# Fitting a minibinder to a YdhG-like domain

The site on this YdhG-like domain-containing protein posed a mixed chemical problem. A tryptophan and several aliphatic side chains lay among lysines, arginines and scattered acids, much of this on loops. A binder had to cover the nonpolar patches while accommodating the charges and backbone groups around them.

Target sequence: MASKAVSKKPASKKTVSKKPAKRGASEPESVEAFLASLEHPYKQEIVALRQLILGADPKIAEGIKWNAPSFRTSEYFATFQLRAKDGVQIILHLGAKTRDTALTGIQVADPESLLEWLAKDRASVKFRDSKDIGAKRTAFANVLREWIKHV

Starting binder, 70 residues: NEEEKEALFNQFATPVYLYSEIDLEEFLKMLKEFAKEARKEFPGLSEEVIKEAFDFALKYYLKLKKEKNQ

Backbone model:
């Protein structure tokens, strides 16, 4: 019975957090800081999609690349396109992978046809709102797991 | 080295797909920011190589912009 913490003295002055002072893509070093300062009509959808991507596989990590939230395993493979007008768009890609994939392409199981192919090794996925995210949740997670096999 | 140069070029290709719809002036500002980050990430690559990757991305952006206007 060593000692005990006991004080009913509330340590009352210490707020801990403060909002990021900056905004924009050039200053934040983390996805968390980026999103805290983000003003976007689909911010809630972006936050939900971030969690969905991170939850698809424990190897997925996040960071800021190309002025947007991006996701990687050994290489970055997914990046938010934040300028879509009617929802949220994510570009799936292979980051710093060799140019050989640009010529030969990759194949990804996509039975629900979520992908719009922009090149042989790059594709787009779009979500109109939170309801659309819910409807596509399982299929998107499956596509992400197939995509990262090529990363 | 050649592996780092390839990584640099691939990193400059991705913003073309992310930002193909913005105007040229704004795209150039973004490429300048990406070049600053590239100098930090690849301190062993020369300024000439960084400029080559920049010019590659710009050329590709212009090609895609032209195709969309048709």
């Amino acid at each position: 019975m060593a000692s005990k913490a006991v004080s009913k003295k509330p340590a009352s002055k210490k707020t801990v957090s403060k909002k990021p002072a900056k905004r924009g893509a050039s200053e934040p070093e983390s996805v968390e800081a980026f999103l805290a300062s983000l003003e976007h009509p689909y911010k809630q959808e972006i936050v939900a999609l971030r969690q969905l991507i991170l939850g698809a596989d424990p190897k997925i990590a996040e960071g800021i690349k190309w002025n947007a939230p991006s996701f990687r395993t050994s290489e970055y493979f997914a990046t938010f396109q934040l300028r879509a007008k009617d929802g949220v768009q994510i570009i799936l890609h292979l980051g710093a992978k060799t140019r050989d994939t640009a010529l030969t392409g990759i194949q990804v199981a996509d039975p629900e046809s979520l992908l719009e192919w922009l090149a042989k090794d790059r594709a787009s996925v779009k979500f109109r709102d939170s309801k659309d995210i819910g409807a596509k949740r399982t299929a998107f997670a499956n596509v992400l797991r197939e995509w990262i096999k090529h990363v | 080295n050649e592996e780092e140069k390839e990584a640099l070029f691939n990193q400059f290709a991705t913003p073309v797909y992310l930002y193909s719809e913005i105007d040229l002036e704004e795209f150039l500002k973004m490429l300048k920011e990406f070049a600053k980050e590239a100098r930090k990430e690849f301190p062993g690559l020369s300024e000439e190589v960084i400029k080559e990757a920049f010019d590659f991305a710009l050329k590709y952006y212009l090609k895609l912009k032209k195709e969309k206007n048709q």

In the starting model, the binder's first helix lay across the target's Trp66, Ile91, Leu118 and Arg122. Its N-terminal loop ran past target residues Gly95 to Arg99, and its second helix approached the target's Lys65, Trp66 and Asn67. All structures and outcomes here were computed, not measured, with each effect resting on a prediction of the interface.

## 1. Glu6Arg + Glu33Gln

The Glu6Arg + Glu33Gln mutant was predicted to bind more avidly than the starting design. In the binder's N-terminal loop, Glu6 had grazed target Arg99, and Arg6 grazed both that residue and Ala96. On the second helix, position 33 exchanged a faint contact with target Asn67 for one with Glu27. Removing an acid near Glu27 may have eased repulsion, but such light contacts explained little, and neither change was tested alone. Both were carried forward.

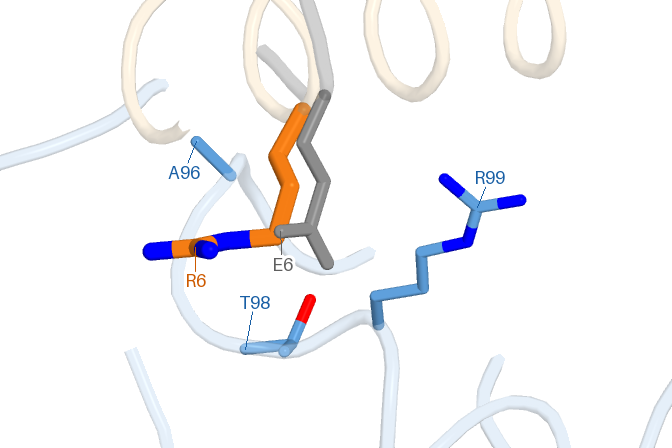
Glu6Arg near target Ala96, Thr98 and Arg99, with the old side chain in gray, the new one in orange and target residues in blue. These views use one predicted model apiece and draw its polar contacts as dashes; the description keeps to bonds found in a majority of the models.

## 2. Arg6Tyr + Glu37Asp

Arg6Tyr + Glu37Asp produced weaker predicted binding than the best design so far. Tyr6 rested more fully against the target's Ala96 and Arg99 than the arginine had. On the second helix, Asp37 remained close to the like charge of target Glu27, as Glu37 had been. The contacts did not account for the decline, and the pair was dropped.

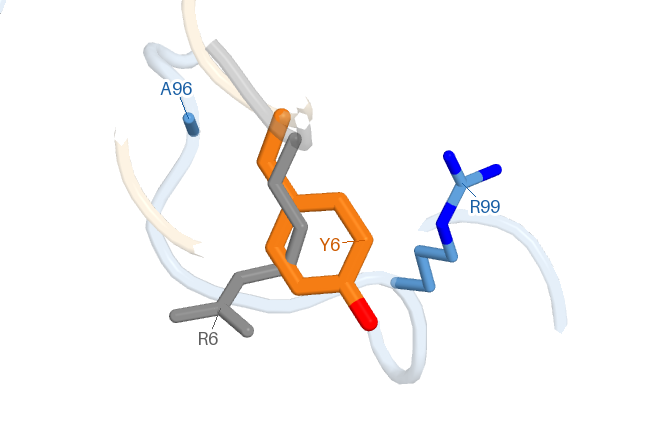
Arg6Tyr beside target Ala96 and Arg99.

## 3. Tyr19Met

The computed verdict on Tyr19Met was much poorer binding. Tyr19, in the loop after the binder's first helix, had hydrogen-bonded to the backbone of target Trp66 and leaned against Arg83. The mutant could not be placed reliably on the target and was discarded. Methionine has neither a hydroxyl nor a flat ring, and either omission could have mattered.

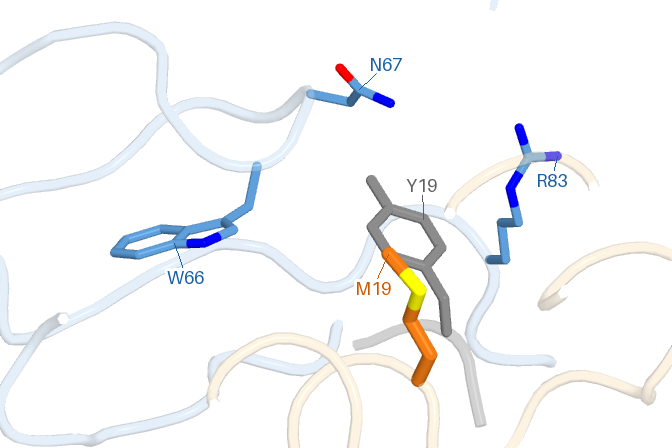
Tyr19Met with target Trp66, Asn67 and Arg83.

## 4. Tyr19Leu

With Tyr19Leu introduced, predicted affinity fell sharply, and the change was not kept. No dependable binding arrangement emerged. Leucine preserved hydrophobic bulk but could not supply the tyrosine's hydrogen bond to the target's Trp66 backbone, suggesting that nonpolar surface alone was insufficient here.

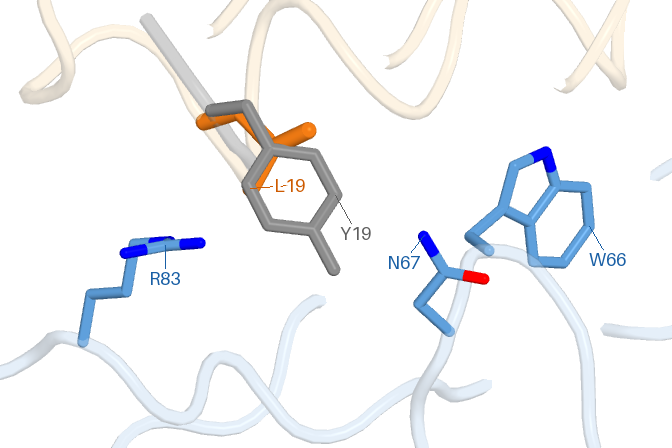
Tyr19Leu with target Trp66, Asn67 and Arg83.

## 5. Tyr17Ala

Once Tyr17Ala was made, the modelled interaction was severely undermined. Tyr17 had extended from the binder's first helix onto the target's Leu118 and Arg122, and the mutant's position on the target was uncertain. A methyl group probably could not cover the leucine or reach along the arginine as the ring had. Tyrosine stayed.

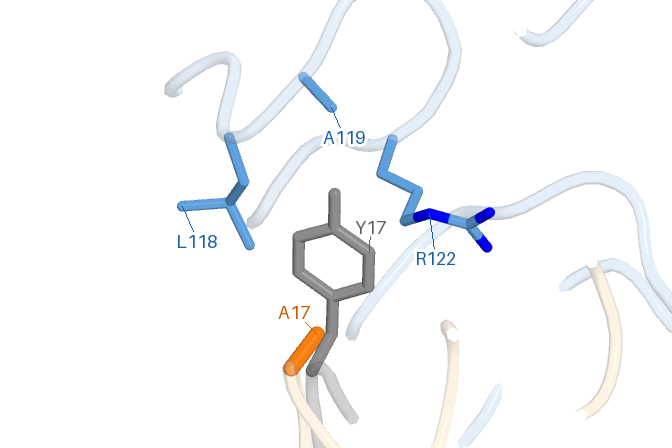
Tyr17Ala facing target Leu118, Ala119 and Arg122.

## 6. Gln11Glu

The Gln11Glu mutant was expected to bind more avidly than the best design so far. Gln11, in the loop before the first helix, had hydrogen-bonded to target Lys65, and Glu11 turned this into a salt bridge. Its backbone hydrogen bond to target Trp66 survived, while its packing moved from Trp66 to Ala96. Binder Asn10 also gained a hydrogen bond to target Thr98. Glutamate is nearly the same shape as glutamine, so pairing a charge with the lysine was the likeliest source of the gain. The change was carried forward.

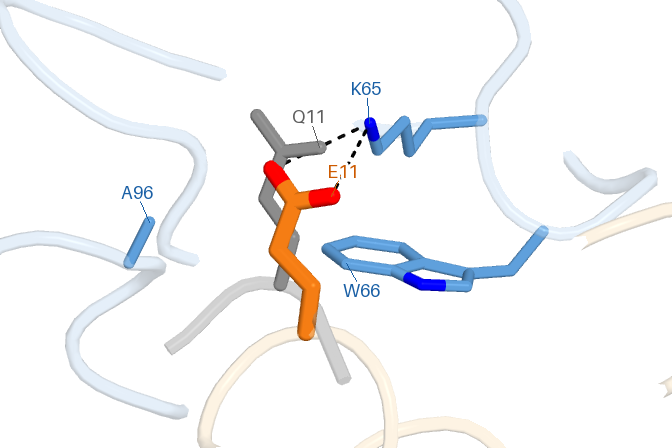
Gln11Glu with target Lys65, Trp66 and Ala96.

## 7. Glu3Gln + Ala7Gly + Ser20Pro

Glu3Gln + Ala7Gly + Ser20Pro gave far weaker predicted binding. All three lay in binder loops. Position 3 had no consistent target contact before or after, and Pro20 only brushed target Gln81, where serine had had no stable partner. Ala7 had sat against the target's Ala96 and Lys97, whereas Gly7 scarcely reached Ala96. The binder shifted, and its Asn10 lost its hold on target Ala96 and Thr98. Glycine and proline both alter backbone preferences, but no single change could be blamed. None was retained.

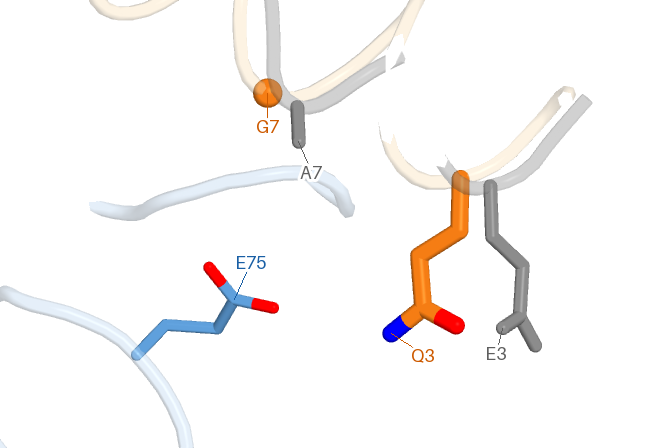
Ala7Gly and Glu3Gln with target Glu75, the old binder overlaid on the new pose.

## 8. Tyr19Ile

For Tyr19Ile, the prediction was markedly worse binding, and tyrosine was kept. The mutant had no trustworthy placement on the target. Like methionine and leucine, isoleucine could not replace the side-chain hydrogen bond to the backbone of target Trp66. That shared deficit offered a plausible explanation, although all three also lacked the aromatic ring.

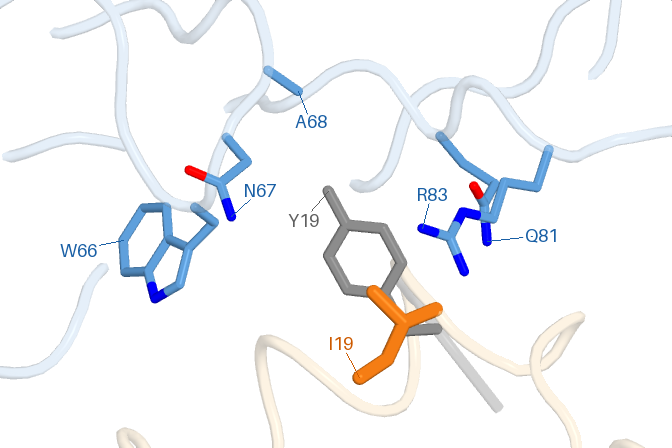
Tyr19Ile among target Trp66, Asn67, Ala68, Gln81 and Arg83.

## 9. Ala7Gly + Tyr17Asp + Glu21Ser

With Ala7Gly + Tyr17Asp + Glu21Ser introduced, computed affinity fell. Asp17 replaced the ring's packing against target Arg122 with a salt bridge and touched Ile91 and Leu118. Gly7 only skimmed the target's Gly95, Ala96 and Thr98. In the loop after the first helix, Ser21 grazed target Arg83, where glutamate had had no lasting contact.

Binder Glu3 gained a salt bridge to target Arg99, and binder Ala13 and Tyr60 engaged Arg122, but Asn10 lost its contacts with target Ala96 and its backbone hydrogen bond to Arg122. The new interactions apparently did not offset the losses, and the mutant was set aside.

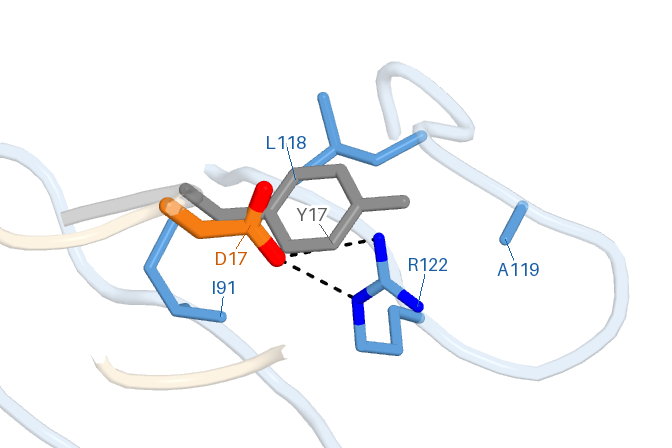
Tyr17Asp with target Ile91, Leu118, Ala119 and Arg122.

## 10. Ala7Gly + Tyr17Asp

Once Ala7Gly + Tyr17Asp was made, the predicted interaction remained about as strong as in the best design so far. Asp17 again paired with target Arg122 and touched Ile91 and Leu118, while Gly7 lightly met Gly95 and Ala96. The binder shifted: its Asn10 left the target's Ala96 and Arg122 for Leu94 and the Gly95 backbone, and its Arg6 settled against target Thr98.

This mutant differed from the previous one only by keeping Glu21, which implicated Glu21Ser in that decline, though the contacts did not show why. With no gain, neither change was adopted.

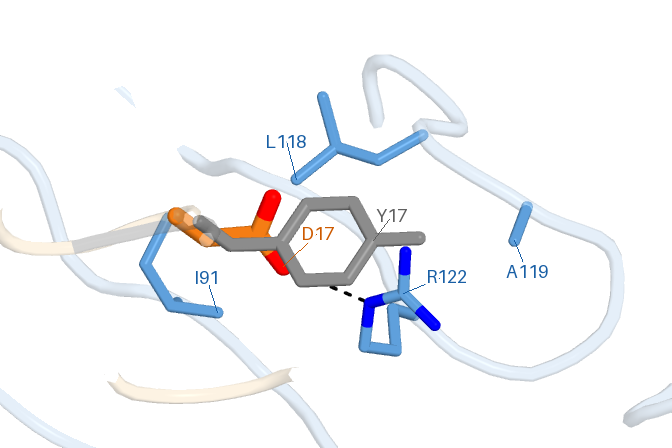
Tyr17Asp beside target Ile91, Leu118, Ala119 and Arg122.

## 11. Ala7Pro + Ala13Val + Met30Lys

The Ala7Pro + Ala13Val + Met30Lys mutant was predicted to bind more avidly than the best design so far. Pro7 traded alanine's packing against target Ala96 and Lys97 for a backbone hydrogen bond to Thr98. On the first helix, Val13 pressed against target Arg122, which alanine had hardly reached. On the second, Lys30 merely brushed target Asn67, as methionine had.

Binder Leu8 gained a backbone-to-backbone hydrogen bond with target Thr98, and binder Arg6 formed a salt bridge with Asp121, albeit near the like charge of Arg122. Binder Asn10 lost hydrogen bonds to target Ala96 and Arg122, and binder Leu18 left Ile91. A stiffer loop and fuller packing may both have helped, but the changes were not separated. All three were carried forward.

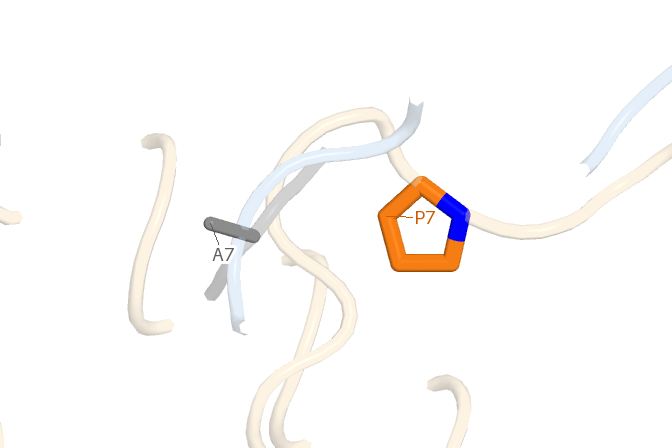
Ala7Pro with the old binder overlaid on the new pose and no target residue close enough to be drawn.

## 12. Phe34Leu

Phe34Leu produced much weaker predicted binding. Phe34 had reached from the second helix to the target's Trp66 and Asn67, and with leucine the complex could not be modelled convincingly. The shorter, nonaromatic side chain probably matched the tryptophan less well. Phenylalanine was retained.

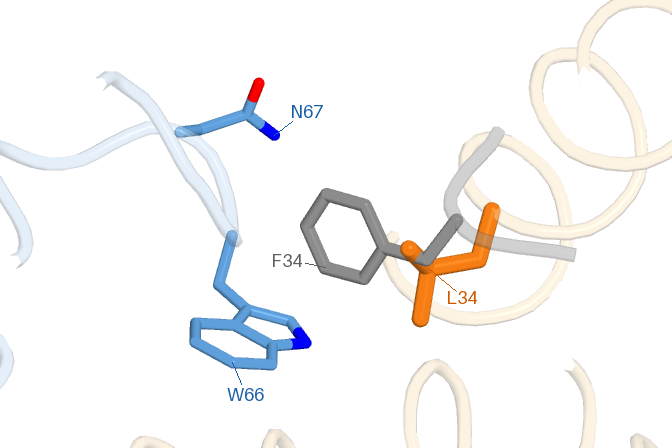
Phe34Leu beside target Trp66 and Asn67.

## 13. Gln33Glu + Phe34Arg + Phe42Met

The computed verdict on Gln33Glu + Phe34Arg + Phe42Met was a steep loss of binding, and the mutant was rejected. By this stage, binder Gln33 was hydrogen-bonding to target Glu27 and Asn67, Phe34 lay against Trp66 and Asn67, and the loop residue Phe42 covered target Ala96. The mutant had no reliable placement. Putting an acid near Glu27 and removing two aromatic rings were all plausible liabilities, but their shares were unresolved.

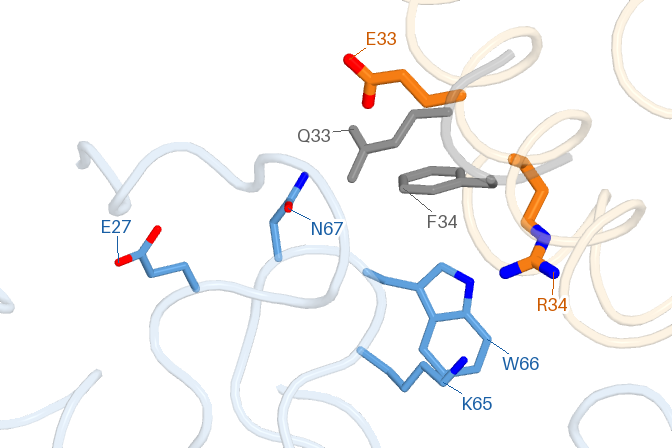
Phe34Arg and Gln33Glu with target Glu27, Lys65, Trp66 and Asn67.

## 14. Glu4Arg + Tyr17Phe + Phe34Leu

With Glu4Arg + Tyr17Phe + Phe34Leu introduced, predicted affinity dropped steeply. In the N-terminal loop, Arg4 lost glutamate's faint contact with target Lys120. Phe17 kept the ring contacts with target Leu118 and Arg122 and added Ala119, but Leu34 no longer held Trp66 or Asn67.

The binder shifted, its Arg6 leaving target Asp121 for Ala96 and its Pro7 losing the hydrogen bond to Thr98, while its Leu18 gained contacts with target Gln81 and Ile91. Phe34Leu had been very damaging alone and could have explained the result, leaving Tyr17Phe unjudged. None was kept.

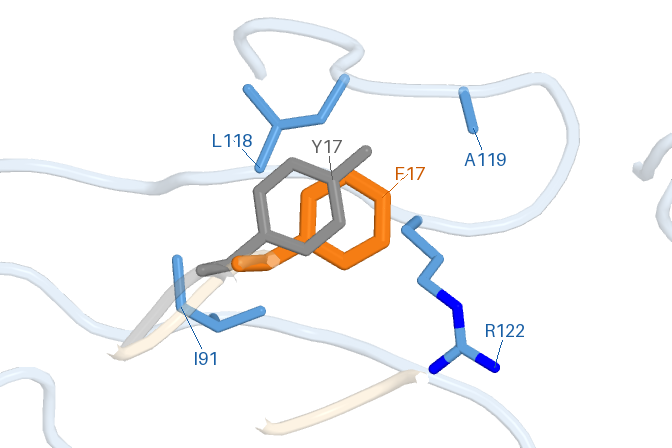
Tyr17Phe with target Ile91, Leu118, Ala119 and Arg122.

## 15. Tyr17Asp

Once Tyr17Asp was made by itself, the modelled interaction was greatly weakened, and tyrosine stayed. The ring that had covered target Leu118 and Arg122 was gone, and no credible binding arrangement emerged. Aspartate had been tolerated in mutant 10, but alongside Gly7 and before the changes of mutant 11. Its salt bridge to target Arg122 may therefore have required a rearrangement that this background did not favor.

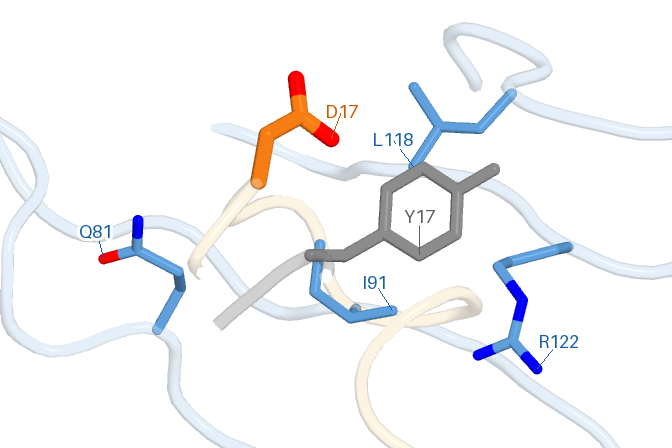
Tyr17Asp with target Gln81, Ile91, Leu118 and Arg122, the mutant overlaid on the earlier design's pose.

## 16. Phe9Asn

The Phe9Asn mutant was expected to bind far less avidly than the best design so far. Phe9, in the N-terminal loop, had rested on target Ala96, and the mutant could not be positioned with any certainty. A small polar amide probably could not replace that nonpolar cover, and the ring may also have supported the binder's own loop. The change was dropped.

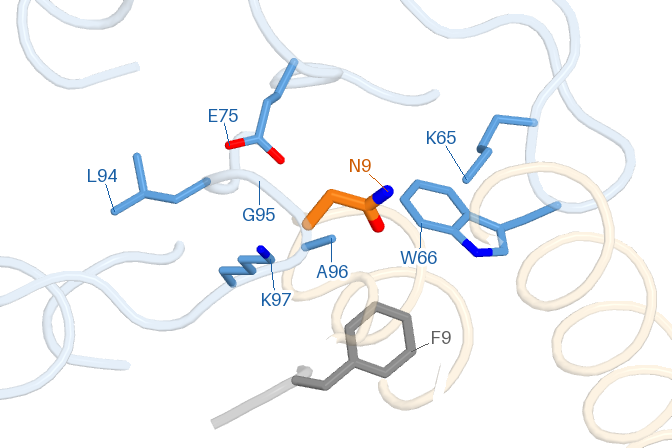
Phe9Asn among target Lys65, Trp66, Glu75, Leu94, Gly95, Ala96 and Lys97, the mutant overlaid on the earlier design's pose.

## The resulting design and what the target favored

Mutant 11 was the best overall, carrying Glu6Arg, Ala7Pro, Gln11Glu, Ala13Val, Met30Lys and Glu33Gln. It had a confidently modelled interface and was predicted to bind far better than the starting design.

Final binder: NEEEKRPLFNEFVTPVYLYSEIDLEEFLKKLKQFAKEARKEFPGLSEEVIKEAFDFALKYYLKLKKEKNQ

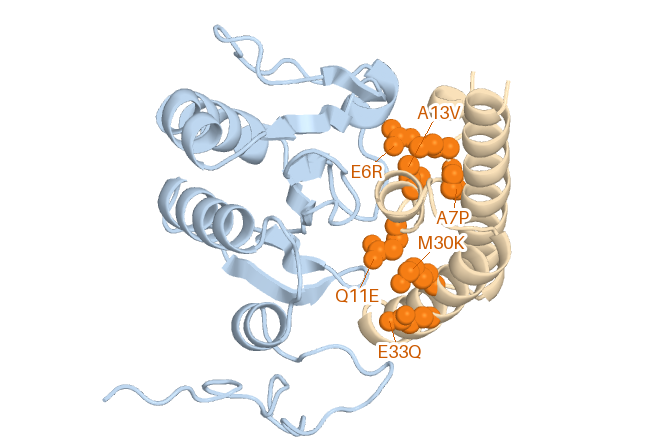
The whole final complex, with the target in pale blue, the binder in pale orange and side chains that differ from the start as orange spheres.

The predictions favored aromatic side chains at four binder positions: Phe9 on target Ala96, Tyr17 across Leu118 and Arg122, Tyr19 hydrogen-bonded to the Trp66 backbone, and Phe34 against Trp66 and Asn67. Binder Thr14, Pro15 and Leu18 also surrounded target Trp66 but were never varied.

Around this core, the clearest predicted gain came from an acid at binder position 11 facing target Lys65. Pro7 by target Thr98, Val13 against Arg122, Arg6 near Asp121 and a neutral amide at position 33 near Glu27 were favored only as parts of combinations, as was Lys30, which had little target contact.

The predictions argued against aliphatic replacements at binder positions 19 and 34, a small polar residue at 9, and alanine at 17. Aspartate at 17 was tolerated in only one setting, so a salt bridge to target Arg122 was no dependable substitute for the ring.